# Side-chain swaps in a nanobody against a secreted protein

The target is a secreted protein, possibly a single domain of it.

Target sequence: MKHARIGLVALTMALGLTACGGKPSSDNAKEAFVRLLQDSGAGQVTDVQNFELTGCVEAEGVDGYRCDTRGKVAIDIGGRQVPIPVSKNLRYAKSDGTWRAYAK

Starting nanobody, numbered sequentially along the chain: QVQLQESGGGLVQPGGSLRLSCAASGFTLSDYVTSWVRQAPGEGREWVSVIDRDEIFTYYVDSVKGRFTIARDNVKNTLYLLMDSLKSDDTAVYYCAKGDSSSSSDGFDYWGQGTQVTVSS

Here is the predicted structure of the unmutated complex.
Amino acid sequence: MKHARIGLVALTMALGLTACGGKPSSDNAKEAFVRLLQDSGAGQVTDVQNFELTGCVEAEGVDGYRCDTRGKVAIDIGGRQVPIPVSKNLRYAKSDGTWRAYAK
Amino acid sequence: QVQLQESGGGLVQPGGSLRLSCAASGFTLSDYVTSWVRQAPGEGREWVSVIDRDEIFTYYVDSVKGRFTIARDNVKNTLYLLMDSLKSDDTAVYYCAKGDSSSSSDGFDYWGQGTQVTVSS
């Protein structure tokens, strides 16, 4: 393996250790939050406005971080898309390369 | 068998308060999106409030925001609507409704018999 920067590729694969650096990025948390909403009965979630992730701390007794999550989410109620403000402390944990959000 | 039984309605003066209850049997409320819907005489149905399975989001129609609170007691398997600062425009029959098995917010497949709320001076 000779690309002189492949040692960089191996290091890049080792740099996947960024997952070991802690809390989720804002983008990863937003994706996980959207999946949680859909699994909780929101239907398809097509828009999230003003997403904020703050106050992340290591979760006690379980994997991941608990973070204050805020956003305005368009949710389908009776066939209408309705903007609903959400403000919740949620747990974020990475599993198999994917961040997931949990209500507990 | 699936049942929803609303109670707690009545006649109240403007500015008053009521707590509506919806006792569920034959299923577990927290497995479904659940809602309060109201219908005034001669009007269509209006979704008043919705709560999801994990209580991640709650919806309130604009006319009741800050005055009504939806709550669920999973031990009693009961859904509540706490209504404060009632106005004459809140007069309606209030129904509890259960979402379908797909947990989509698009459909509600079981309804209670309703409880009358009348706000009159």

All structures and binding outcomes here are computed predictions rather than measurements.

## Round 1: Glu55Asp and Tyr59His

Once Glu55Asp and Tyr59His are made, the binder is predicted to grip far more loosely than the starting nanobody, which remains the working design. In the binder's CDR2 loop, the Glu55 backbone hydrogen-bonds to target Lys88, while Tyr59 rests against the target's hydrophobic Ile77, Val82 and Ile84. Smaller, more polar histidine may suit that patch less well, but the variant cannot be placed reliably and neither swap can be blamed alone.

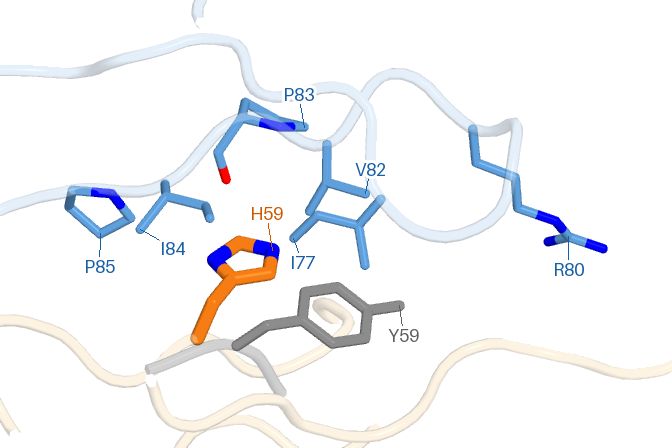
Tyr59His near target Ile77, Val82 and Ile84, with the old side chain gray, the new one orange and target residues blue. These views use one predicted model apiece and draw its polar contacts as dashes; the text follows the consensus of the predictions, so the two can differ.

## Round 2: Asp52Gln and Phe57Val

The variant with Asp52Gln and Phe57Val is expected to bind far less tightly than the working design and is dropped. In CDR2, Asp52 touches target Ser40, and Phe57 spans target Gly41, Ala42, Ile75 and Ile84. Valine probably cannot fill the ring's space, and the longer glutamine may fit poorly, though no dependable structure emerges to check either idea.

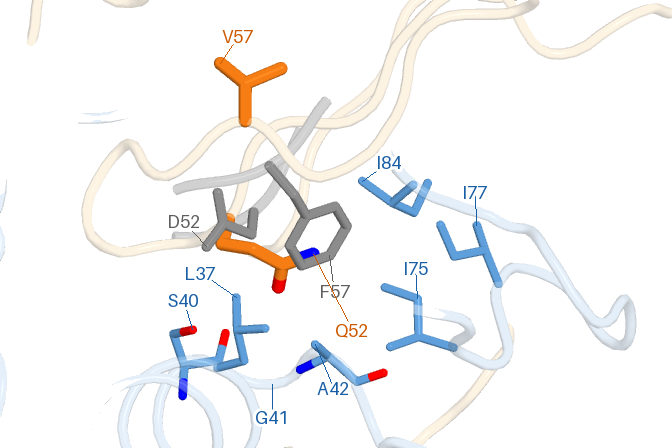
Asp52Gln and Phe57Val near target Ser40, Ala42, Ile75 and Ile84.

## Round 3: Asp52Asn

With Asp52Asn, the binder's modeled hold is essentially unchanged, so Asp52 stays. The similarly sized, neutral asparagine hydrogen-bonds to the backbone and side chain of target Ser40, suggesting that the charge is dispensable. Binder Ser103 also gains hydrogen bonds to target Gly41, which loses contact with binder Val33. Extra hydrogen bonds need not bring a net gain.

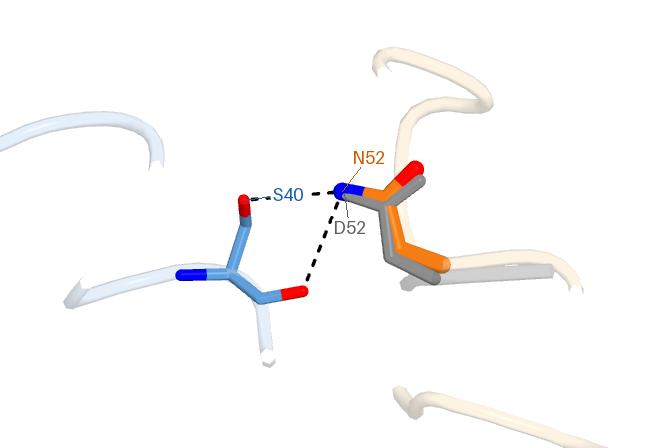
Asp52Asn beside target Ser40.

## Round 4: Asp54Ser

Relative to the working design, Asp54Ser is predicted to bind far worse and is discarded. Asp54 in CDR2 only grazes target Ser40 and Ala103, and the variant has no trustworthy placement. Such light contacts do not explain so large a loss.

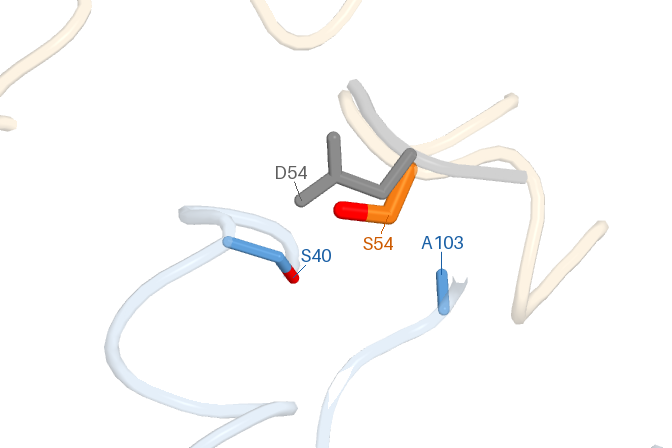
Asp54Ser near target Ser40 and Ala103.

## Round 5: Asp106Ser

In predicted binding, the Asp106Ser variant is improved, and it becomes the working design. Asp106, in the CDR3 loop, has no lasting target contact, whereas serine brushes target Asp76. Binder framework residue Trp47 also gains contact with target Gly78. Removing a negative charge near the target's aspartate plausibly relieves repulsion.

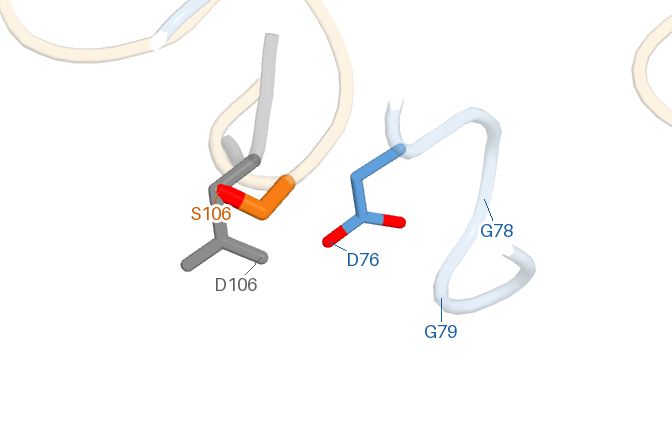
Asp106Ser near target Asp76, Gly78 and Gly79.

## Round 6: Ser106Gly

Against the target, Ser106Gly is computed to perform worse than the working design, so serine stays. The light touch on target Asp76 disappears. Binder Ser105 also loses hydrogen bonds to the backbones of target Asp76 and Gly78, although binder Ser104 picks up one to Asp76. Glycine's flexibility may unsettle this stretch of CDR3.

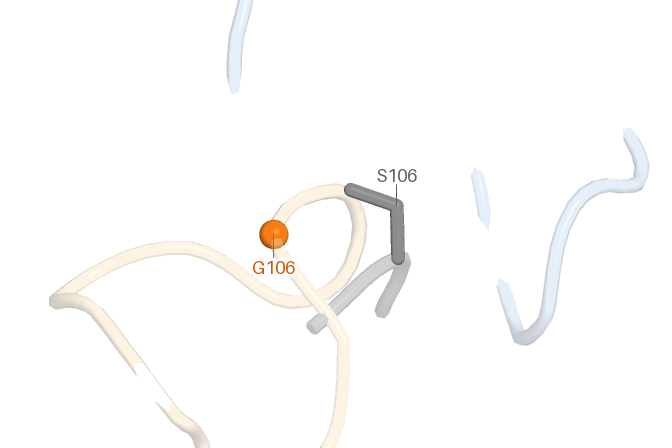
Ser106Gly, with the old binder laid onto the new pose and no target residue close enough to draw.

## Round 7: Tyr59Met and Ser105Asn

Once Tyr59Met and Ser105Asn are made, the binder is expected to grip far more loosely, and neither is kept. In the working design, Tyr59 covers its hydrophobic patch and hydrogen-bonds to target Arg80, while Ser105 bonds to the target backbone at Asp76 and Gly78. Methionine lacks tyrosine's ring and hydroxyl, and asparagine may crowd CDR3. The variant's position is too uncertain to show what fails.

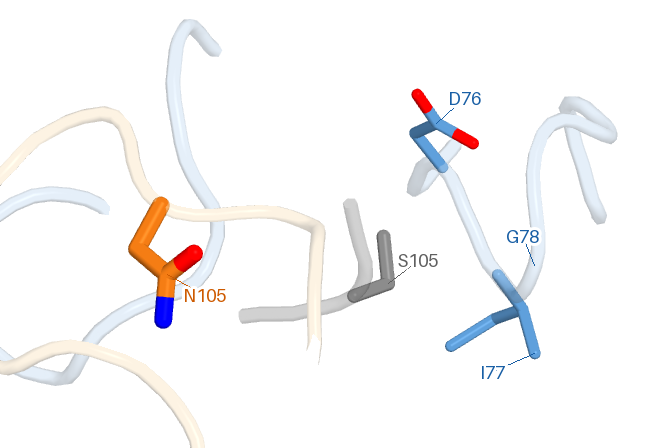
Ser105Asn near target Asp76, Ile77 and Gly78, with the variant laid onto the earlier pose.

## Round 8: Thr58Ile

The Thr58Ile variant is predicted to bind about as tightly as the working design, which keeps threonine. Either side chain at this CDR2 position merely skims target Ile84, so added hydrophobic surface probably has little to cover.

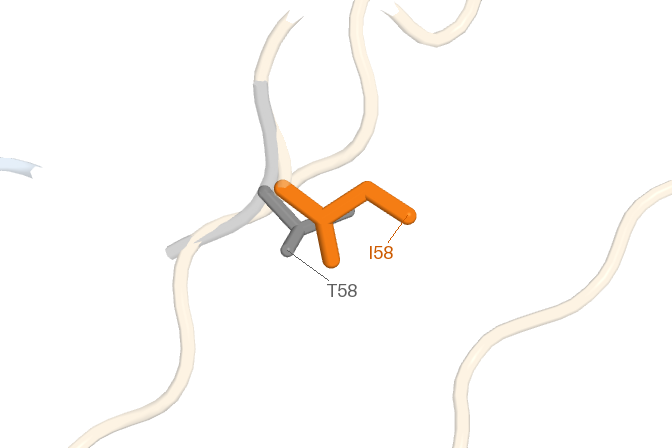
Thr58Ile, with no target residue near enough to draw.

## Round 9: Asp52Gln and Asp54Gly

With Asp52Gln and Asp54Gly, the modeled hold loosens greatly, and both are dropped. Gln52 reaches target Gly41 as well as Ser40, but Gly54 keeps only a trace of aspartate's packing against Ser40. Binder Phe57 gains target Leu37 and Val86, while binder Glu55 loses its bond to target Lys88. CDR2 may be settling into a poorer arrangement, through either swap or both.

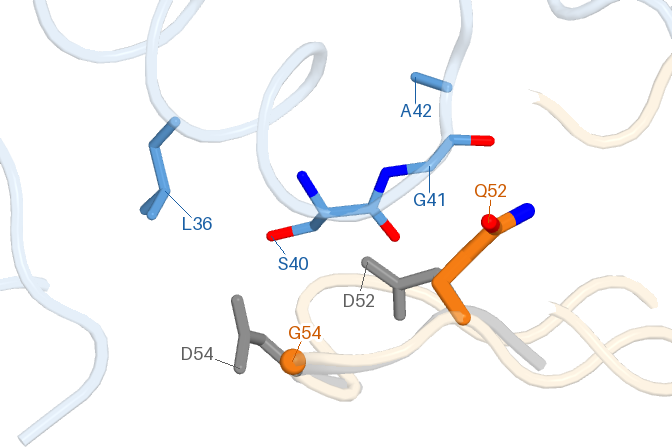
Asp52Gln and Asp54Gly near target Leu36, Ser40, Gly41 and Ala42.

## Round 10: Arg53Leu and Ile56Trp

Relative to the working design, Arg53Leu with Ile56Trp is predicted to bind far worse and is set aside. In CDR2, Arg53 hydrogen-bonds to the target helix backbone at Asp39 and Ser40, and Ile56 nestles against target Leu36, Leu37 and Ala103. Leucine's side chain cannot hydrogen-bond and tryptophan may be too bulky, but the variant yields no reliable complex to inspect.

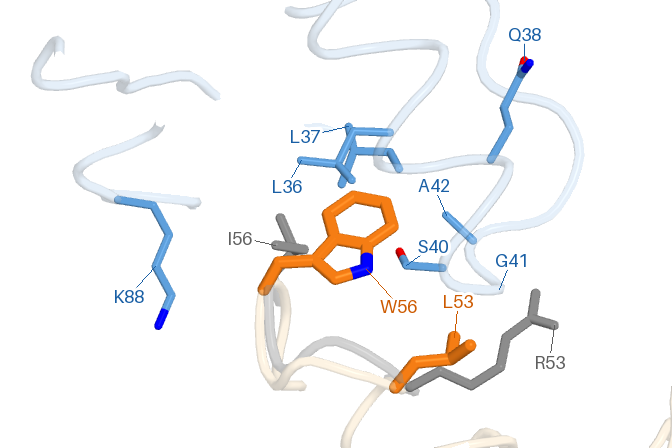
Arg53Leu and Ile56Trp near target Leu36, Leu37 and Ser40, with the variant laid onto the earlier pose.

## Round 11: Phe57Trp and Ser102Arg

The variant with Phe57Trp and Ser102Arg is improved in computed binding and becomes the working design. Trp57 retains target Ala42, Ile75 and Ile84 and trades Gly41 for Ile77. In CDR3, Arg102 lightly touches target Asp39 and Gly41, where serine had no steady partner. Binder Ile56 loses target Leu37. The larger ring may fill the hydrophobic site better, and arginine may be attracted to the aspartate, but their contributions cannot be separated.

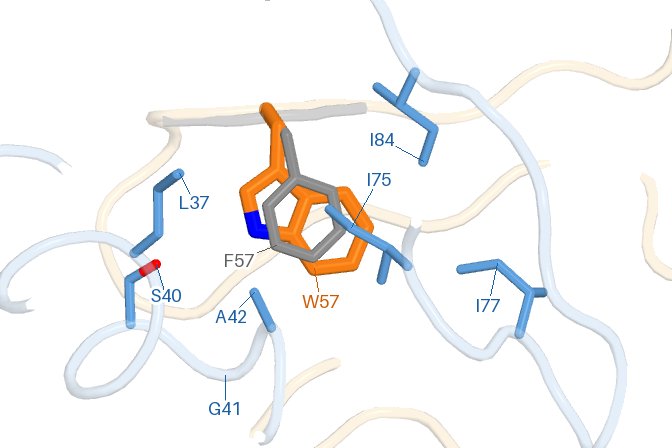
Phe57Trp among target Ala42, Ile75, Ile77 and Ile84.

## Round 12: Asp54Phe and Ser105Ala

Against the target, Asp54Phe with Ser105Ala is predicted to outperform the working design, and both are carried forward. Where Asp54 meets only target Ser40, Phe54 lies along the helix at Leu36, Asp39 and Ser40. Ala105 gives up serine's bond to target Asp76 but keeps backbone bonds with Gly41 and Gly78. Binder Trp57 gains a hydrogen bond to target Ser40 and leaves Ile84. Broader helix coverage is a plausible cause, though neither swap is tested alone.

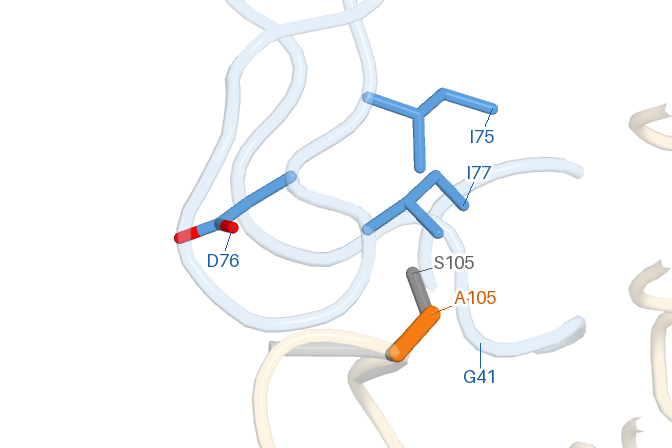
Ser105Ala near target Gly41, Ile75, Asp76 and Ile77.

## Round 13: Trp57Leu and Tyr59Met

Once Trp57Leu and Tyr59Met are made, the expected grip is far looser, so the working design stands. Leu57 still finds hydrophobic partners but loses target Ile77 and the Ser40 hydrogen bond, while Met59 loses target Val82. Binder Trp47 and Val50 also part from target Gly78 and Ile77, respectively. Hydrophobicity alone seems insufficient to replace this pair of broad, rigid rings.

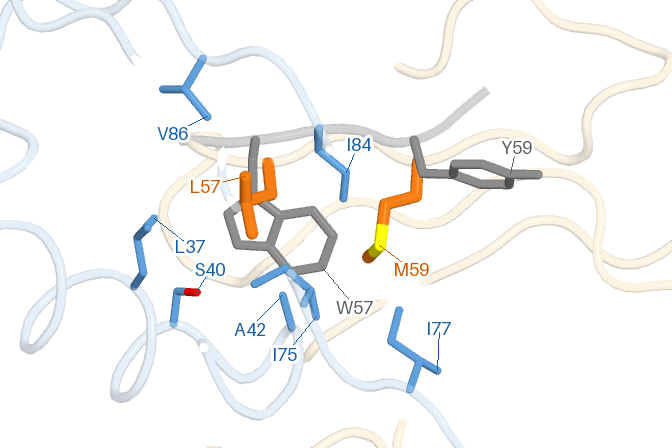
Trp57Leu and Tyr59Met near target Ser40, Ile75, Ile77 and Ile84.

## Round 14: Ser103Tyr

The Ser103Tyr variant is modeled to bind about as tightly as the working design and is not adopted. Both residues at this CDR3 position make a backbone-to-backbone hydrogen bond with target Gly43, which probably explains why the side chain matters little.

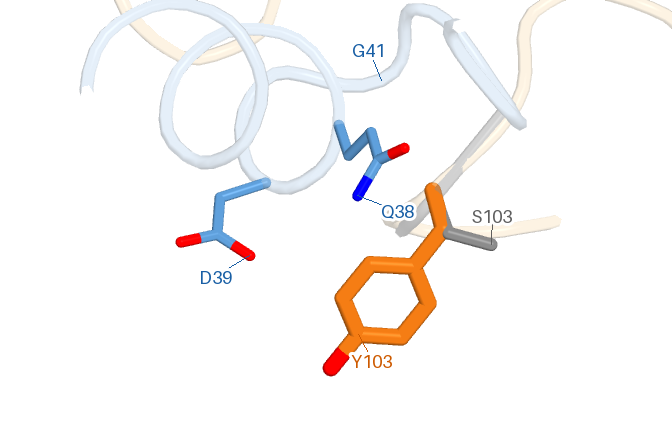
Ser103Tyr near target Gln38, Asp39 and Gly41.

## Round 15: Trp57Val

With Trp57Val, the predicted hold loosens, so tryptophan stays. Valine touches only target Ile84, giving up Ala42, Ile75, Ile77 and the Ser40 hydrogen bond. Binder Ala105 and Ser106 also lose backbone bonds to target Asp76, Gly78 and Gly79. This single swap suggests that the large ring both fills its site and helps keep CDR3 seated.

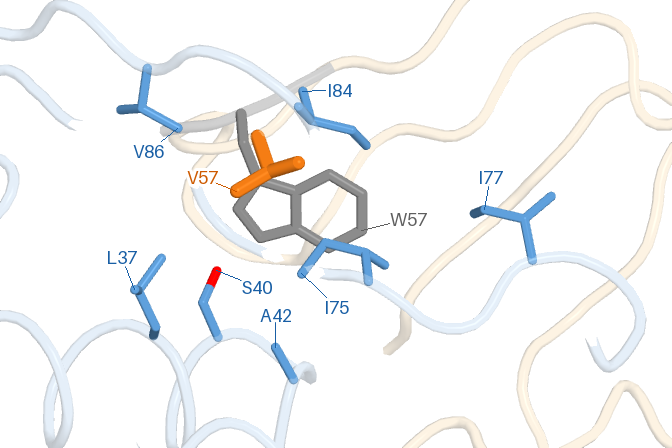
Trp57Val among target Ser40, Ala42, Ile75, Ile77 and Ile84.

## Round 16: Ile56Thr and Tyr59His

Relative to the working design, Ile56Thr with Tyr59His is predicted to bind worse and is not kept. Isoleucine's packing against target Leu36 and Ala103 gives way to scattered, glancing contacts from the smaller, polar threonine. His59 retains target Ile77, Val82 and Ile84. The contacts point toward binder position 56, but histidine may also be a poorer partner for the same hydrophobic residues.

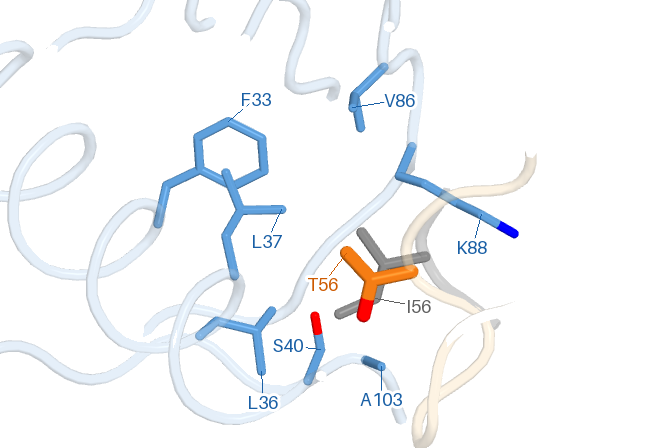
Ile56Thr near target Phe33, Leu36, Leu37 and Ala103.

## What this target wants from a binder

The best design comes from round 12 and is predicted to bind far better than the start, with a confidently modeled interface. It carries Asp54Phe, Phe57Trp, Ser102Arg, Ser105Ala and Asp106Ser.

Final sequence: QVQLQESGGGLVQPGGSLRLSCAASGFTLSDYVTSWVRQAPGEGREWVSVIDRFEIWTYYVDSVKGRFTIARDNVKNTLYLLMDSLKSDDTAVYYCAKGDSRSSASGFDYWGQGTQVTVSS

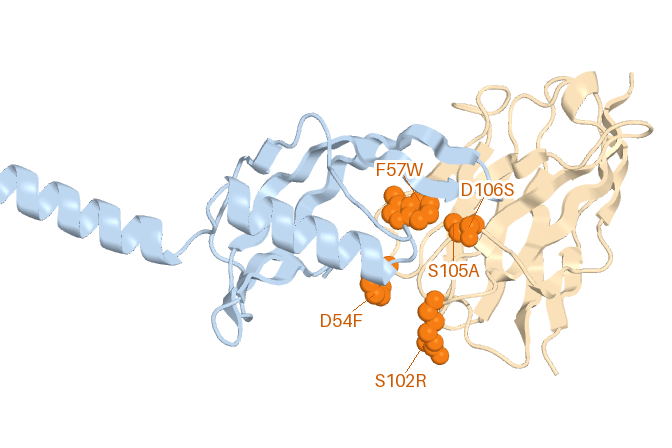
The final complex, with the target pale blue, the binder pale orange and side chains that differ from the start as orange spheres.

The predictions favor an interface carried by CDR2, with aromatic rings facing the target's hydrophobic strands: Trp57 against target Ile75 and Ile77, and Tyr59 against Ile77, Val82 and Ile84. Binder Trp47 and Val50 add packing on Ile77. Along the target helix, they favor hydrophobic Phe54 and Ile56, a compact aspartate or asparagine at 52, and the hydrogen-bonding Arg53. Several of these preferences rest on paired swaps.

CDR3 contributes mainly backbone hydrogen bonds, with small, uncharged Ala105 and Ser106 favored near target Asp76. Binder positions 58 and 103 accept the larger residues tried without benefit. The predictions argue against aspartate or glycine at binder position 106, small residues at 54, and giving up the large rings at 57 and 59. Glutamine at 52 and tryptophan or threonine at 56 are also suspect, though each is tried only alongside another swap.